A histidine, set on a strand between a glutamate and an aspartate at the binding site, was the landmark of this target, a HicB-like antitoxin domain-containing protein from unclassified Candidatus Omnitrophota. Helices formed the other, more nonpolar part of the site. The binder was a 63-residue minibinder. All structures and changes in binding came from computation, not from experiment.

Target sequence: MKPKNAWYTSGMEHATVTANIPVIFMKEGDIFVCTSPALDLVSHGDSFEDAYKSFKTTLHLFVAEVTRMGTWDKVLSDCGWKKAHKKFSPPEIIGEDIQSIEIPVSV

Starting binder: LMRKLSREAYKLIKAAETGDKEYIEIAKKFFEDAIEEYKDKNPQVFIQARVNFEQFLELVKKL

Here is the predicted structure of the unmutated complex.
């Protein structure tokens, strides 16, 4: 009868589009890190699963808050997203490499 | 970058898990200060601070 969409569940009355963001996993010693450079969001956890779960929570709250504030255009522009015809294209990971750096130590 | 805020929040939450009232108060102040500092600035930092505070409050409920 009633269509199942964001109109009835979110209290918002406009269409949405899906965007896929890259997610990167790292370790800081024994602490797991989950981050998205597309949105500059980060979470830490005791395990891969814990960090990822925390990141998903952070992501969902971030989406809700930016939507509530009506600041999507500025937020995404500041993160390097491109807008065309009311659609946003996220930054993409196109590779990885290794660079060596020299870090002074106390002497 | 947001990684430093997330790392500090993780450490503070872990310290508060001991139940030590001083650690709990330090963590509470840190999260409240971060939320107030960034509420009209960087939304990534603001939301991260709020998420960290919610995680902290959930931990405190279990203590």
């Amino acid at each position: 009868m009633k269509p199942k969409n964001a109109w009835y569940t979110s209290g918002m009355e406009h269409a949405t589009v899906t965007a896929n963001i890259p997610v990167i996993f790292m370790k800081e010693g024994d602490i797991f890190v989950c981050t998205s450079p597309a949105l500059d969001l980060v979470s830490h956890g005791d395990s891969f699963e814990d960090a990822y779960k925390s990141f998903k929570t952070t992501l969902h709250l971030f989406v809700a808050e930016v939507t509530r504030m009506g600041t999507w255009d500025k937020v995404l522009s500041d993160c390097g997203w491109k807008k065309a015809h009311k659609k946003f294209s996220p930054p993409e990971i196109i590779g990885e490499d290794i660079q060596s750096i020299e870090i002074p130590v106390s002497v | 970058l947001m990684r430093k805020l997330s790392r500090e929040a993780y450490k503070l939450i872990k310290a508060a898990e001991t139940g030590d009232k001083e650690y709990i108060e330090i963590a509470k102040k840190f999260f409240e200060d971060a939320i107030e500092e960034y509420k009209d600035k960087n939304p990534q930092v603001f939301i991260q601070a709020r998420v960290n505070f919610e995680q902290f409050l959930e931990l405190v409920k279990k203590l």

The binder's first helix lay against the target's strands. Its Ser6, Arg7 and Tyr10 gathered around target His44, while its Arg3 and Arg7 paired with target Glu28 and its Lys14 with target Asp46. Its third helix faced the target's helices around Leu61, Phe62 and Glu65. Each mutant was made from the running best, initially the starting binder, and compared with it.

There was reason to expect that Met2Lys with Gln44Met made binding neither stronger nor weaker. In the first helix, Lys2 added a salt bridge and a backbone hydrogen bond to target Asp40. In the third, Met44 reached target Val75 but gave up the glutamine's hydrogen bond to the backbone of target Leu39. Gains and losses may have cancelled, and neither mutation was kept.

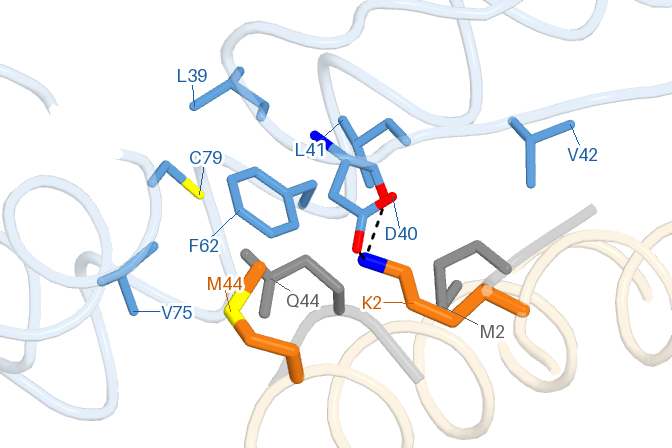
Gln44Met and Met2Lys, with old side chains in gray, new ones in orange, and target residues including Leu39, Asp40 and Val75 in blue. These views use one predicted model apiece and draw its polar contacts as dashes; the text goes by what most predictions agree on, which may be fewer bonds.

The Val45Ala and Glu54Met mutant was predicted to bind more tightly than the running best, and replaced it. Both positions lay in the third helix. Residue 45 had no lasting target contact in either form, and residue 54 went from grazing target Leu61 to grazing target Glu65. Removing a negative charge near that glutamate may have helped, but the contacts did not explain the gain.

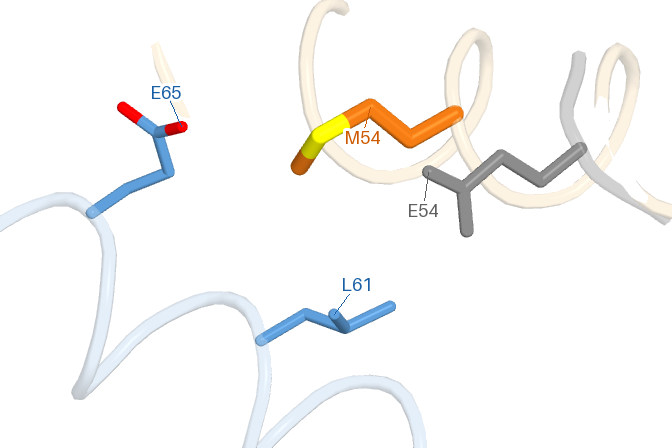
Glu54Met beside target Leu61 and Glu65.

With Gln44Lys and Gln55Ile, the binder's modelled hold on the target was unchanged. Lys44 exchanged the hydrogen bond to target Leu39 for a salt bridge with target Asp40. Farther along the third helix, Ile55 exchanged a hydrogen bond to target Thr58 for packing against target Thr57 and Leu61. The pair was not carried forward.

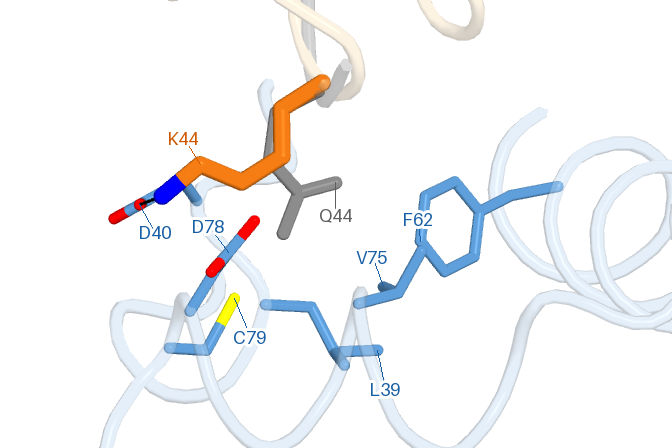
Gln44Lys near target Leu39, Asp40 and Cys79.

With Gln48Phe and Arg50Lys in its third helix, the binder appeared in the prediction to match the running best, which stayed as it was. Lys50 preserved the salt bridge with target Glu65. Phe48 only brushed target Val42, whose backbone the glutamine had hydrogen-bonded, and binder Val51 and Gln55 lost their interactions with target Thr58.

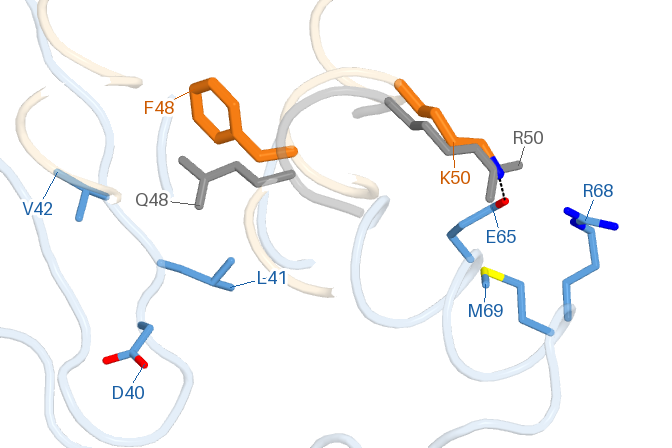
Gln48Phe and Arg50Lys with target Val42, Glu65 and Arg68.

The Tyr10Leu and Gln55Val mutant's computed engagement with the target faded, and it was set aside. Leu10 still rested on target Ile31 and His44, but lost the tyrosine's contact with target Gly45 and hydrogen bond to target Asp46. Val55 offered nothing in place of the hydrogen bond to target Thr58. Both shorter, nonpolar side chains thus gave up polar partners, and either could have been responsible.

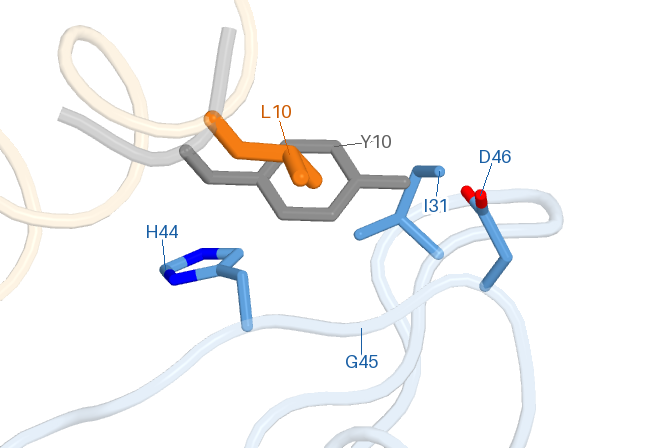
Tyr10Leu against target Ile31, His44, Gly45 and Asp46.

Ser6Phe, Arg7Gly and Gln48Lys together were expected to make binding far weaker, and were rejected. The mutant could not be placed reliably on the target, so its contacts were unknown. Binder Ser6 and Gln48 had hydrogen-bonded to the backbone of target Val42, and binder Arg7 had paired with target Glu28. A ring may have crowded the serine's niche, and glycine tends to destabilize helices.

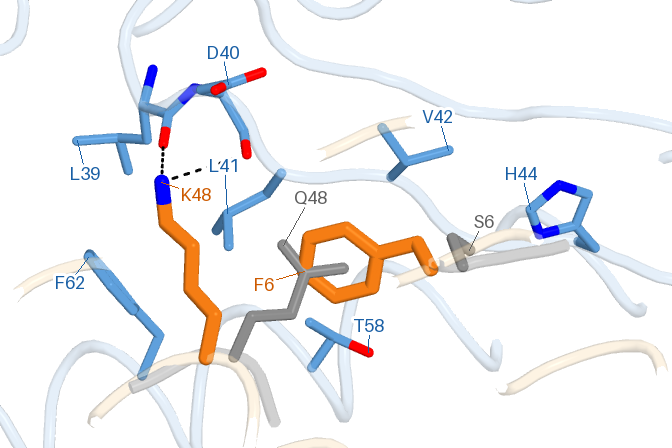
Ser6Phe and Gln48Lys with target residues including Val42 and His44.

The Lys11Tyr and Pro43Leu mutant bound more tightly in the prediction and became the running best. Where Lys11 in the first helix had found no stable partner, Tyr11 lay against target Ile31. In the third helix, Pro43 had only skimmed the surface, whereas Leu43 settled against target Thr71, Lys74 and Val75. Binder Phe46 also reached target Met69. Broader nonpolar packing plausibly accounted for the joint gain.

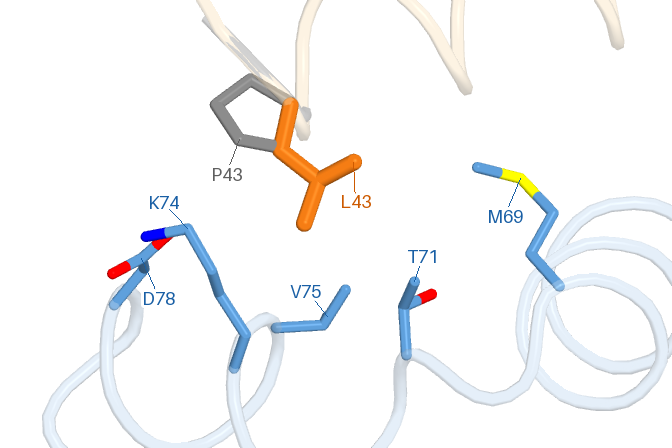
Pro43Leu beside target Thr71, Lys74 and Val75.

With Arg7Tyr and Phe46Tyr, the predicted hold loosened, and both were dropped. Tyr46 met target Met69 just as the phenylalanine had. Tyr7 packed against target Ile31 and His44 but, being uncharged, could not replace the salt bridge to target Glu28, which made it the likelier cause.

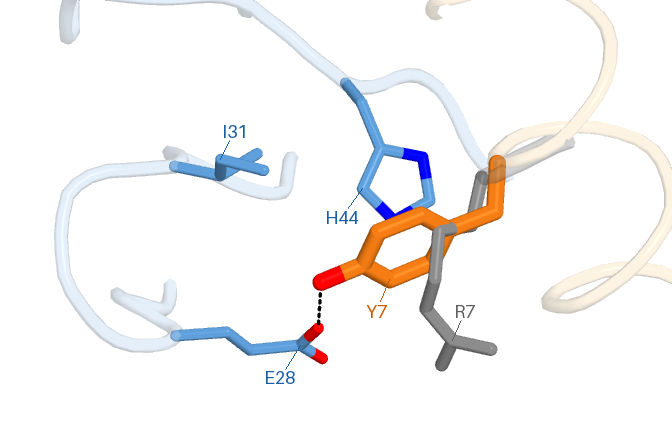
Arg7Tyr among target Glu28, Ile31 and His44.

With Arg3Val and Gln55Leu in place, the modelled binder underperformed the running best and was discarded. The short Val3 retained target Val42 but lost target Met26 and the salt bridge to target Glu28. Leu55 retained target Leu61 but lost target Thr57 and the hydrogen bond to target Thr58. New contacts from binder Gln44 apparently did not compensate.

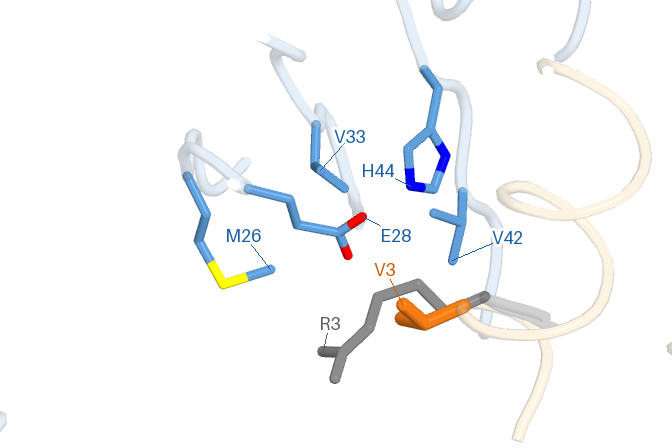
Arg3Val near target Met26, Glu28 and Val42.

For the Tyr10Gln, Arg50Ala and Met54Leu mutant, predicted engagement weakened, so the running best stood. Gln10 preserved most of the tyrosine's interactions, including the hydrogen bond to target Asp46. However, Ala50 lost the salt bridge to target Glu65, Leu54 came away from target Leu61 and Glu65, and the binder shifted. A less secure third helix was one possible explanation.

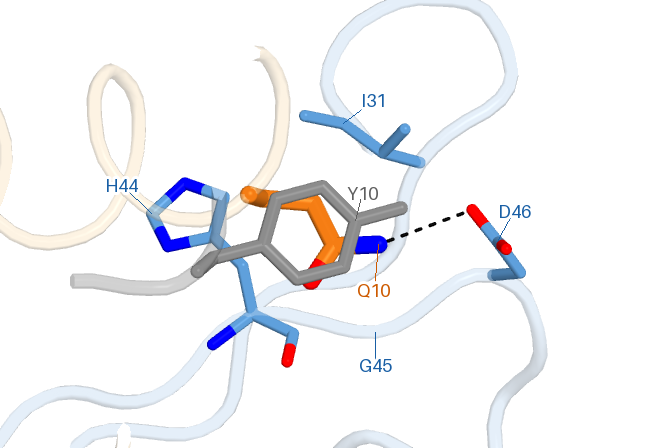
Tyr10Gln with target Ile31, His44, Gly45 and Asp46.

There was reason to expect that Arg3Ile with Phe46Tyr left binding much as it was, and neither was retained. Tyr46 only grazed target Met69, while Ile3, like valine before it, kept target Val42 and lost target Met26 and Glu28. The salt bridge from position 3 therefore seemed dispensable here, perhaps offset by new packing from binder Gln44 and Ile47.

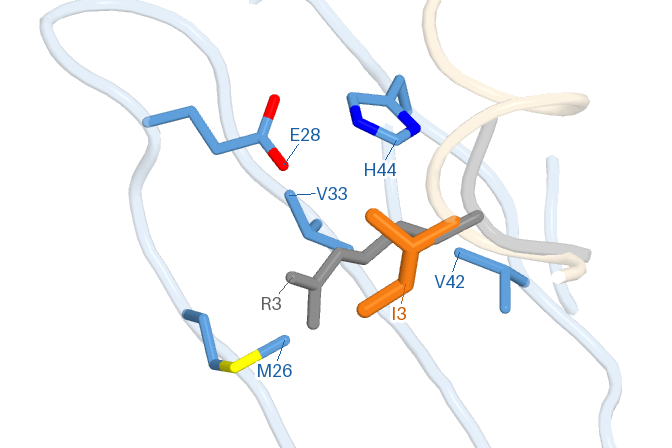
Arg3Ile near target Met26, Glu28 and Val42.

The Arg7Glu, Tyr11Arg and Gln44Arg mutant was computed to bind far less tightly than the running best, and was rejected. Glu7 put a negative charge beside target Glu28, probably turning attraction into repulsion, and Arg11 largely lost the tyrosine's packing against target Ile31. Arg44 formed a salt bridge with target Asp40, but this did not rescue the combination.

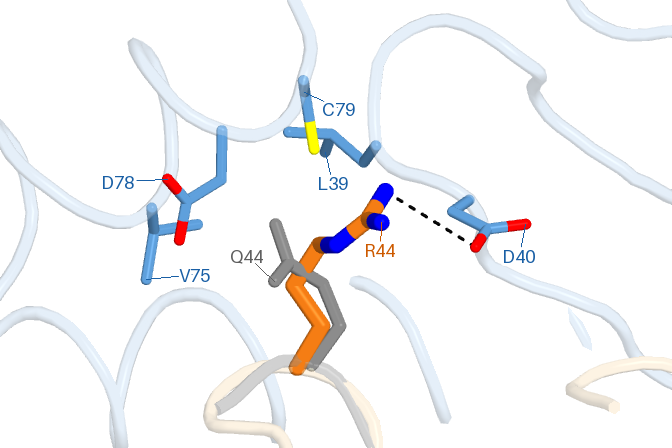
Gln44Arg beside target Asp40 and Cys79.

With Arg3Phe, Gln44Leu and Met54Arg, the predicted hold stayed about the same, and none was adopted. Phe3 traded the salt bridge to target Glu28 for wider packing that took in target Val33 and Thr35. Leu44 nestled against target Phe62, Val75 and Cys79. Arg54 paired with target Glu65 but also approached the positive target Arg68, which may have offset the benefit.

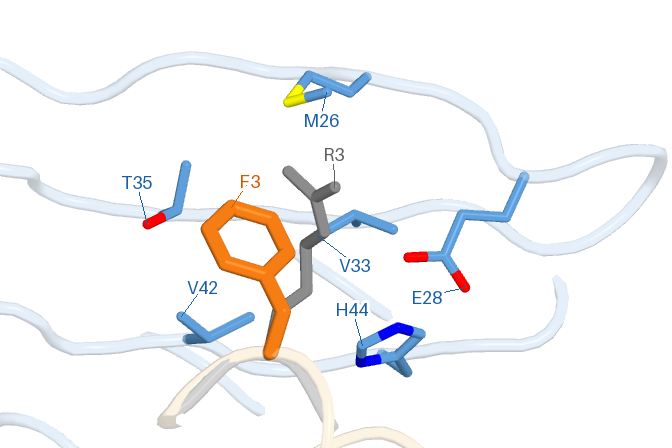
Arg3Phe over target Met26, Val33, Thr35 and Val42.

With Ser6Tyr and Arg50Ile in place, the binder was predicted to fall short of the running best and was not kept. Tyr6 hydrogen-bonded to target Glu28 but lost the serine's bonds to target Val42 and His44, and Ile50 could not pair with target Glu65. The binder shifted and its Arg3 lost packing, suggesting that the ring did not fit where the serine had.

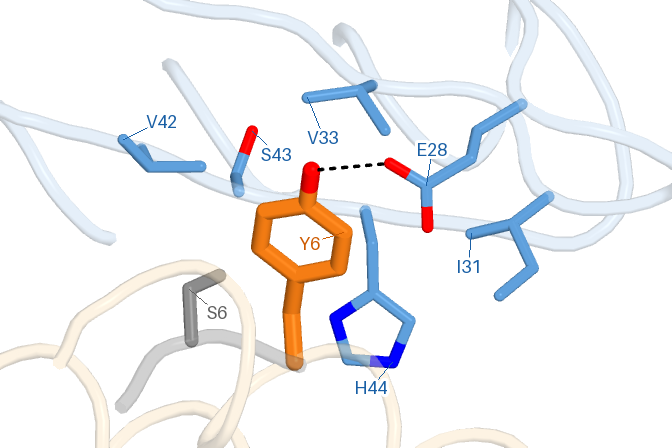
Ser6Tyr among target Glu28, Val33, Val42 and His44.

When Gln48Phe and Arg50Lys were tried again, computed engagement intensified, and both were carried forward. Lys50 kept the salt bridge to target Glu65 and added packing against it. Phe48 now lay against target Leu41, Val42 and Thr58. In this background the glutamine had no hydrogen bond to forfeit, which may explain why a previously neutral pair became useful.

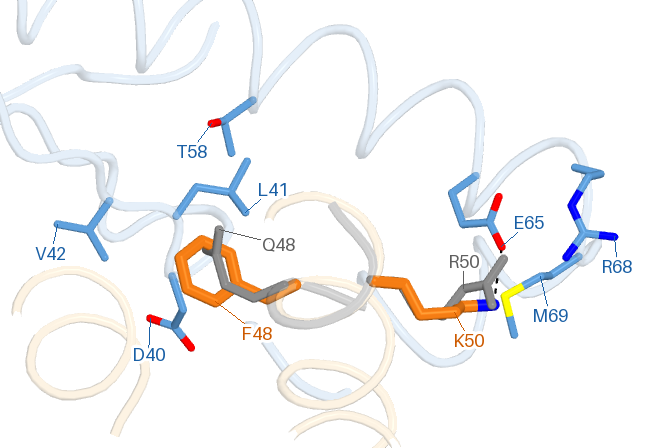
Gln48Phe and Arg50Lys with target Leu41, Val42, Thr58 and Glu65.

Arg7Gln with Phe48Leu was expected to make binding weaker, and the running best remained. Neutral Gln7 lost the salt bridge to target Glu28 and scarcely reached target His44, while Leu48 only brushed target Leu41 and Thr58. Binder Arg3 also came away from target Met26 and Val42. The result again suggested a need for arginine at position 7, without isolating it.

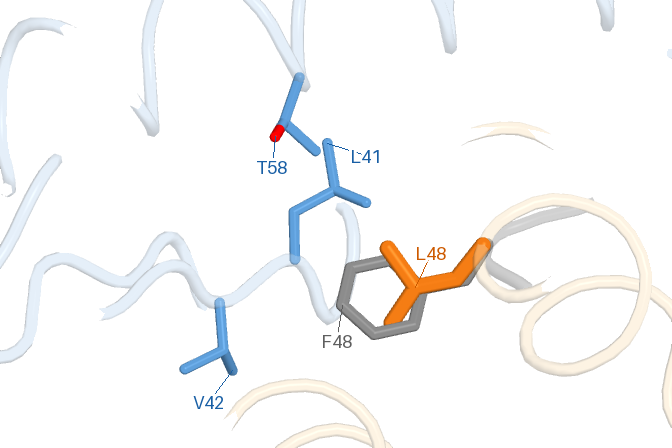
Phe48Leu near target Leu41, Val42 and Thr58.

The Phe48Ser, Gln55Ile and Lys62Asn mutant was predicted to bind more tightly, and became the running best. Ser48 surrendered the ring's packing, but binder Gln44 gained packing and a backbone hydrogen bond at target Asp40. Ile55 covered target Thr57, Thr58 and Leu61 without the glutamine's hydrogen bond, and may have suited their methyl groups. Binder residue 62, in a loop, made no lasting contact either way. The contacts did not single out a cause.

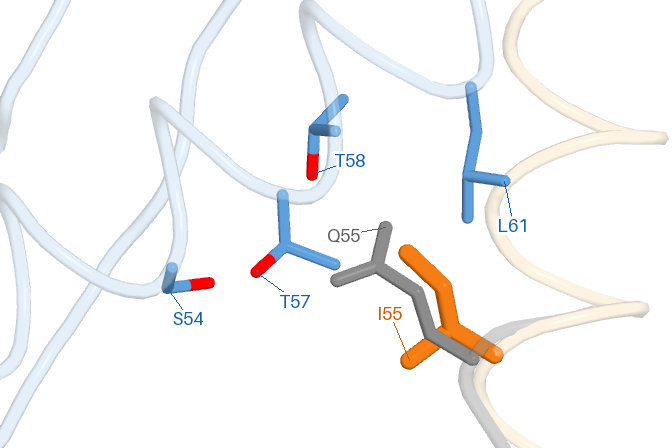
Gln55Ile against target Thr57, Thr58 and Leu61.

With Arg7Asp and Tyr10Ile, the modelled hold loosened greatly, and both were discarded. Asp7 confronted target Glu28 with a like charge, and Ile10 kept target His44 while losing target Ile31, Gly45 and Asp46. Binder Ser6 also lost its hydrogen bonds to target Val42 and His44, so the disruption seemed to spread along the first helix.

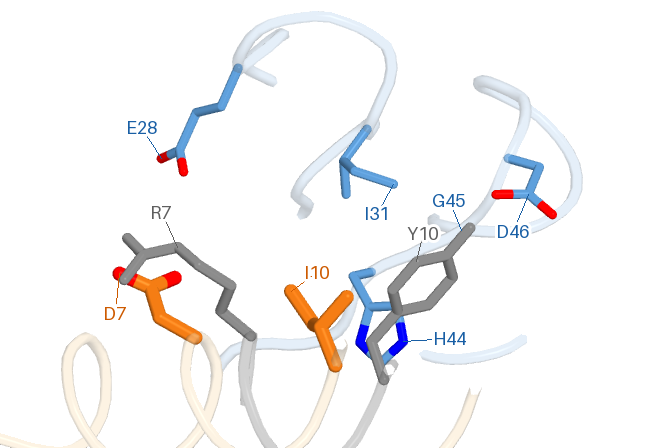
Tyr10Ile and Arg7Asp with target Glu28, His44 and Asp46.

With Tyr10Phe, Lys50Gly and Ile55Val in place, the binder was predicted to fall far below the running best and was rejected. No dependable arrangement of the complex emerged. Chemically, the mutations removed the hydroxyl that had bonded to target Asp46, the charge that had paired with target Glu65, and some nonpolar bulk near target Leu61. Their shares in the loss could not be separated.

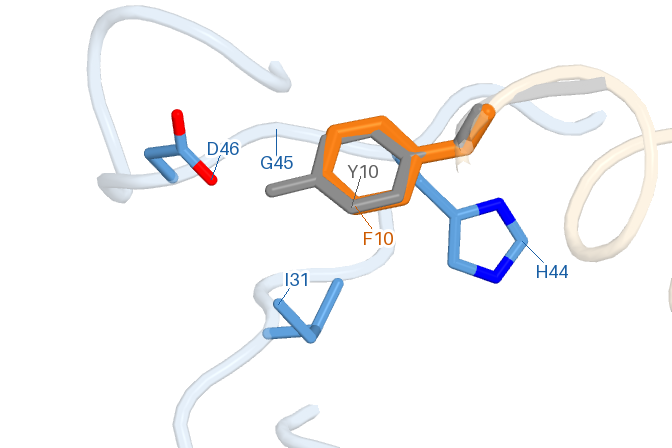
Tyr10Phe with target Ile31, His44, Gly45 and Asp46.

The best design overall was therefore the Phe48Ser, Gln55Ile and Lys62Asn mutant. Relative to the start, it carried Lys11Tyr, Pro43Leu, Val45Ala, Gln48Ser, Arg50Lys, Glu54Met, Gln55Ile and Lys62Asn. It was predicted to bind far better than the starting binder, with a confidently modelled interface.

Final binder: LMRKLSREAYYLIKAAETGDKEYIEIAKKFFEDAIEEYKDKNLQAFISAKVNFMIFLELVKNL

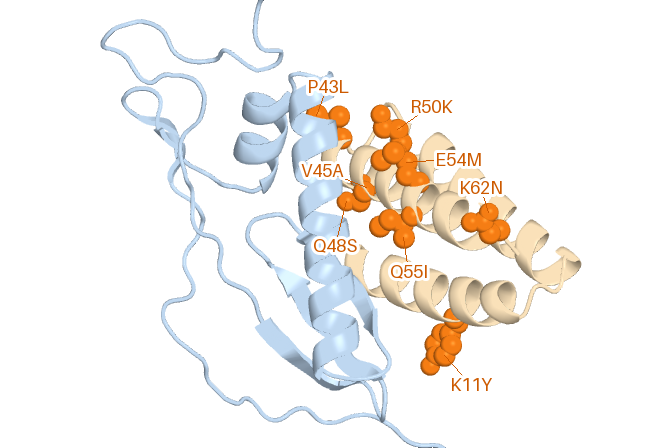
The final complex, with the target in pale blue, the binder in pale orange and side chains that differ from the start as orange spheres.

On the binder's first helix, the predictions favored a small hydrogen-bonding serine at position 6 against target Val42 and His44, arginine at 7 opposite target Glu28, and tyrosine at 10 spanning target Ile31 and Asp46. Binder Tyr11 and Lys14 extended that patch, and position 3 accepted isoleucine or phenylalanine as well as arginine.

On the third helix, they favored nonpolar side chains at 43, 47, 51 and 55 against the target's helices, although 47 and 51 were never varied, and a positive charge at 50 facing target Glu65. Binder position 44 tolerated several chemistries, while 48 depended on its background. Because mutations always came in groups, these preferences remained inferences. The predictions consistently disfavored mutants with a bulky ring at 6, a replacement for tyrosine at 10, an uncharged residue at 50, or a neutral or, especially, acidic residue at 7.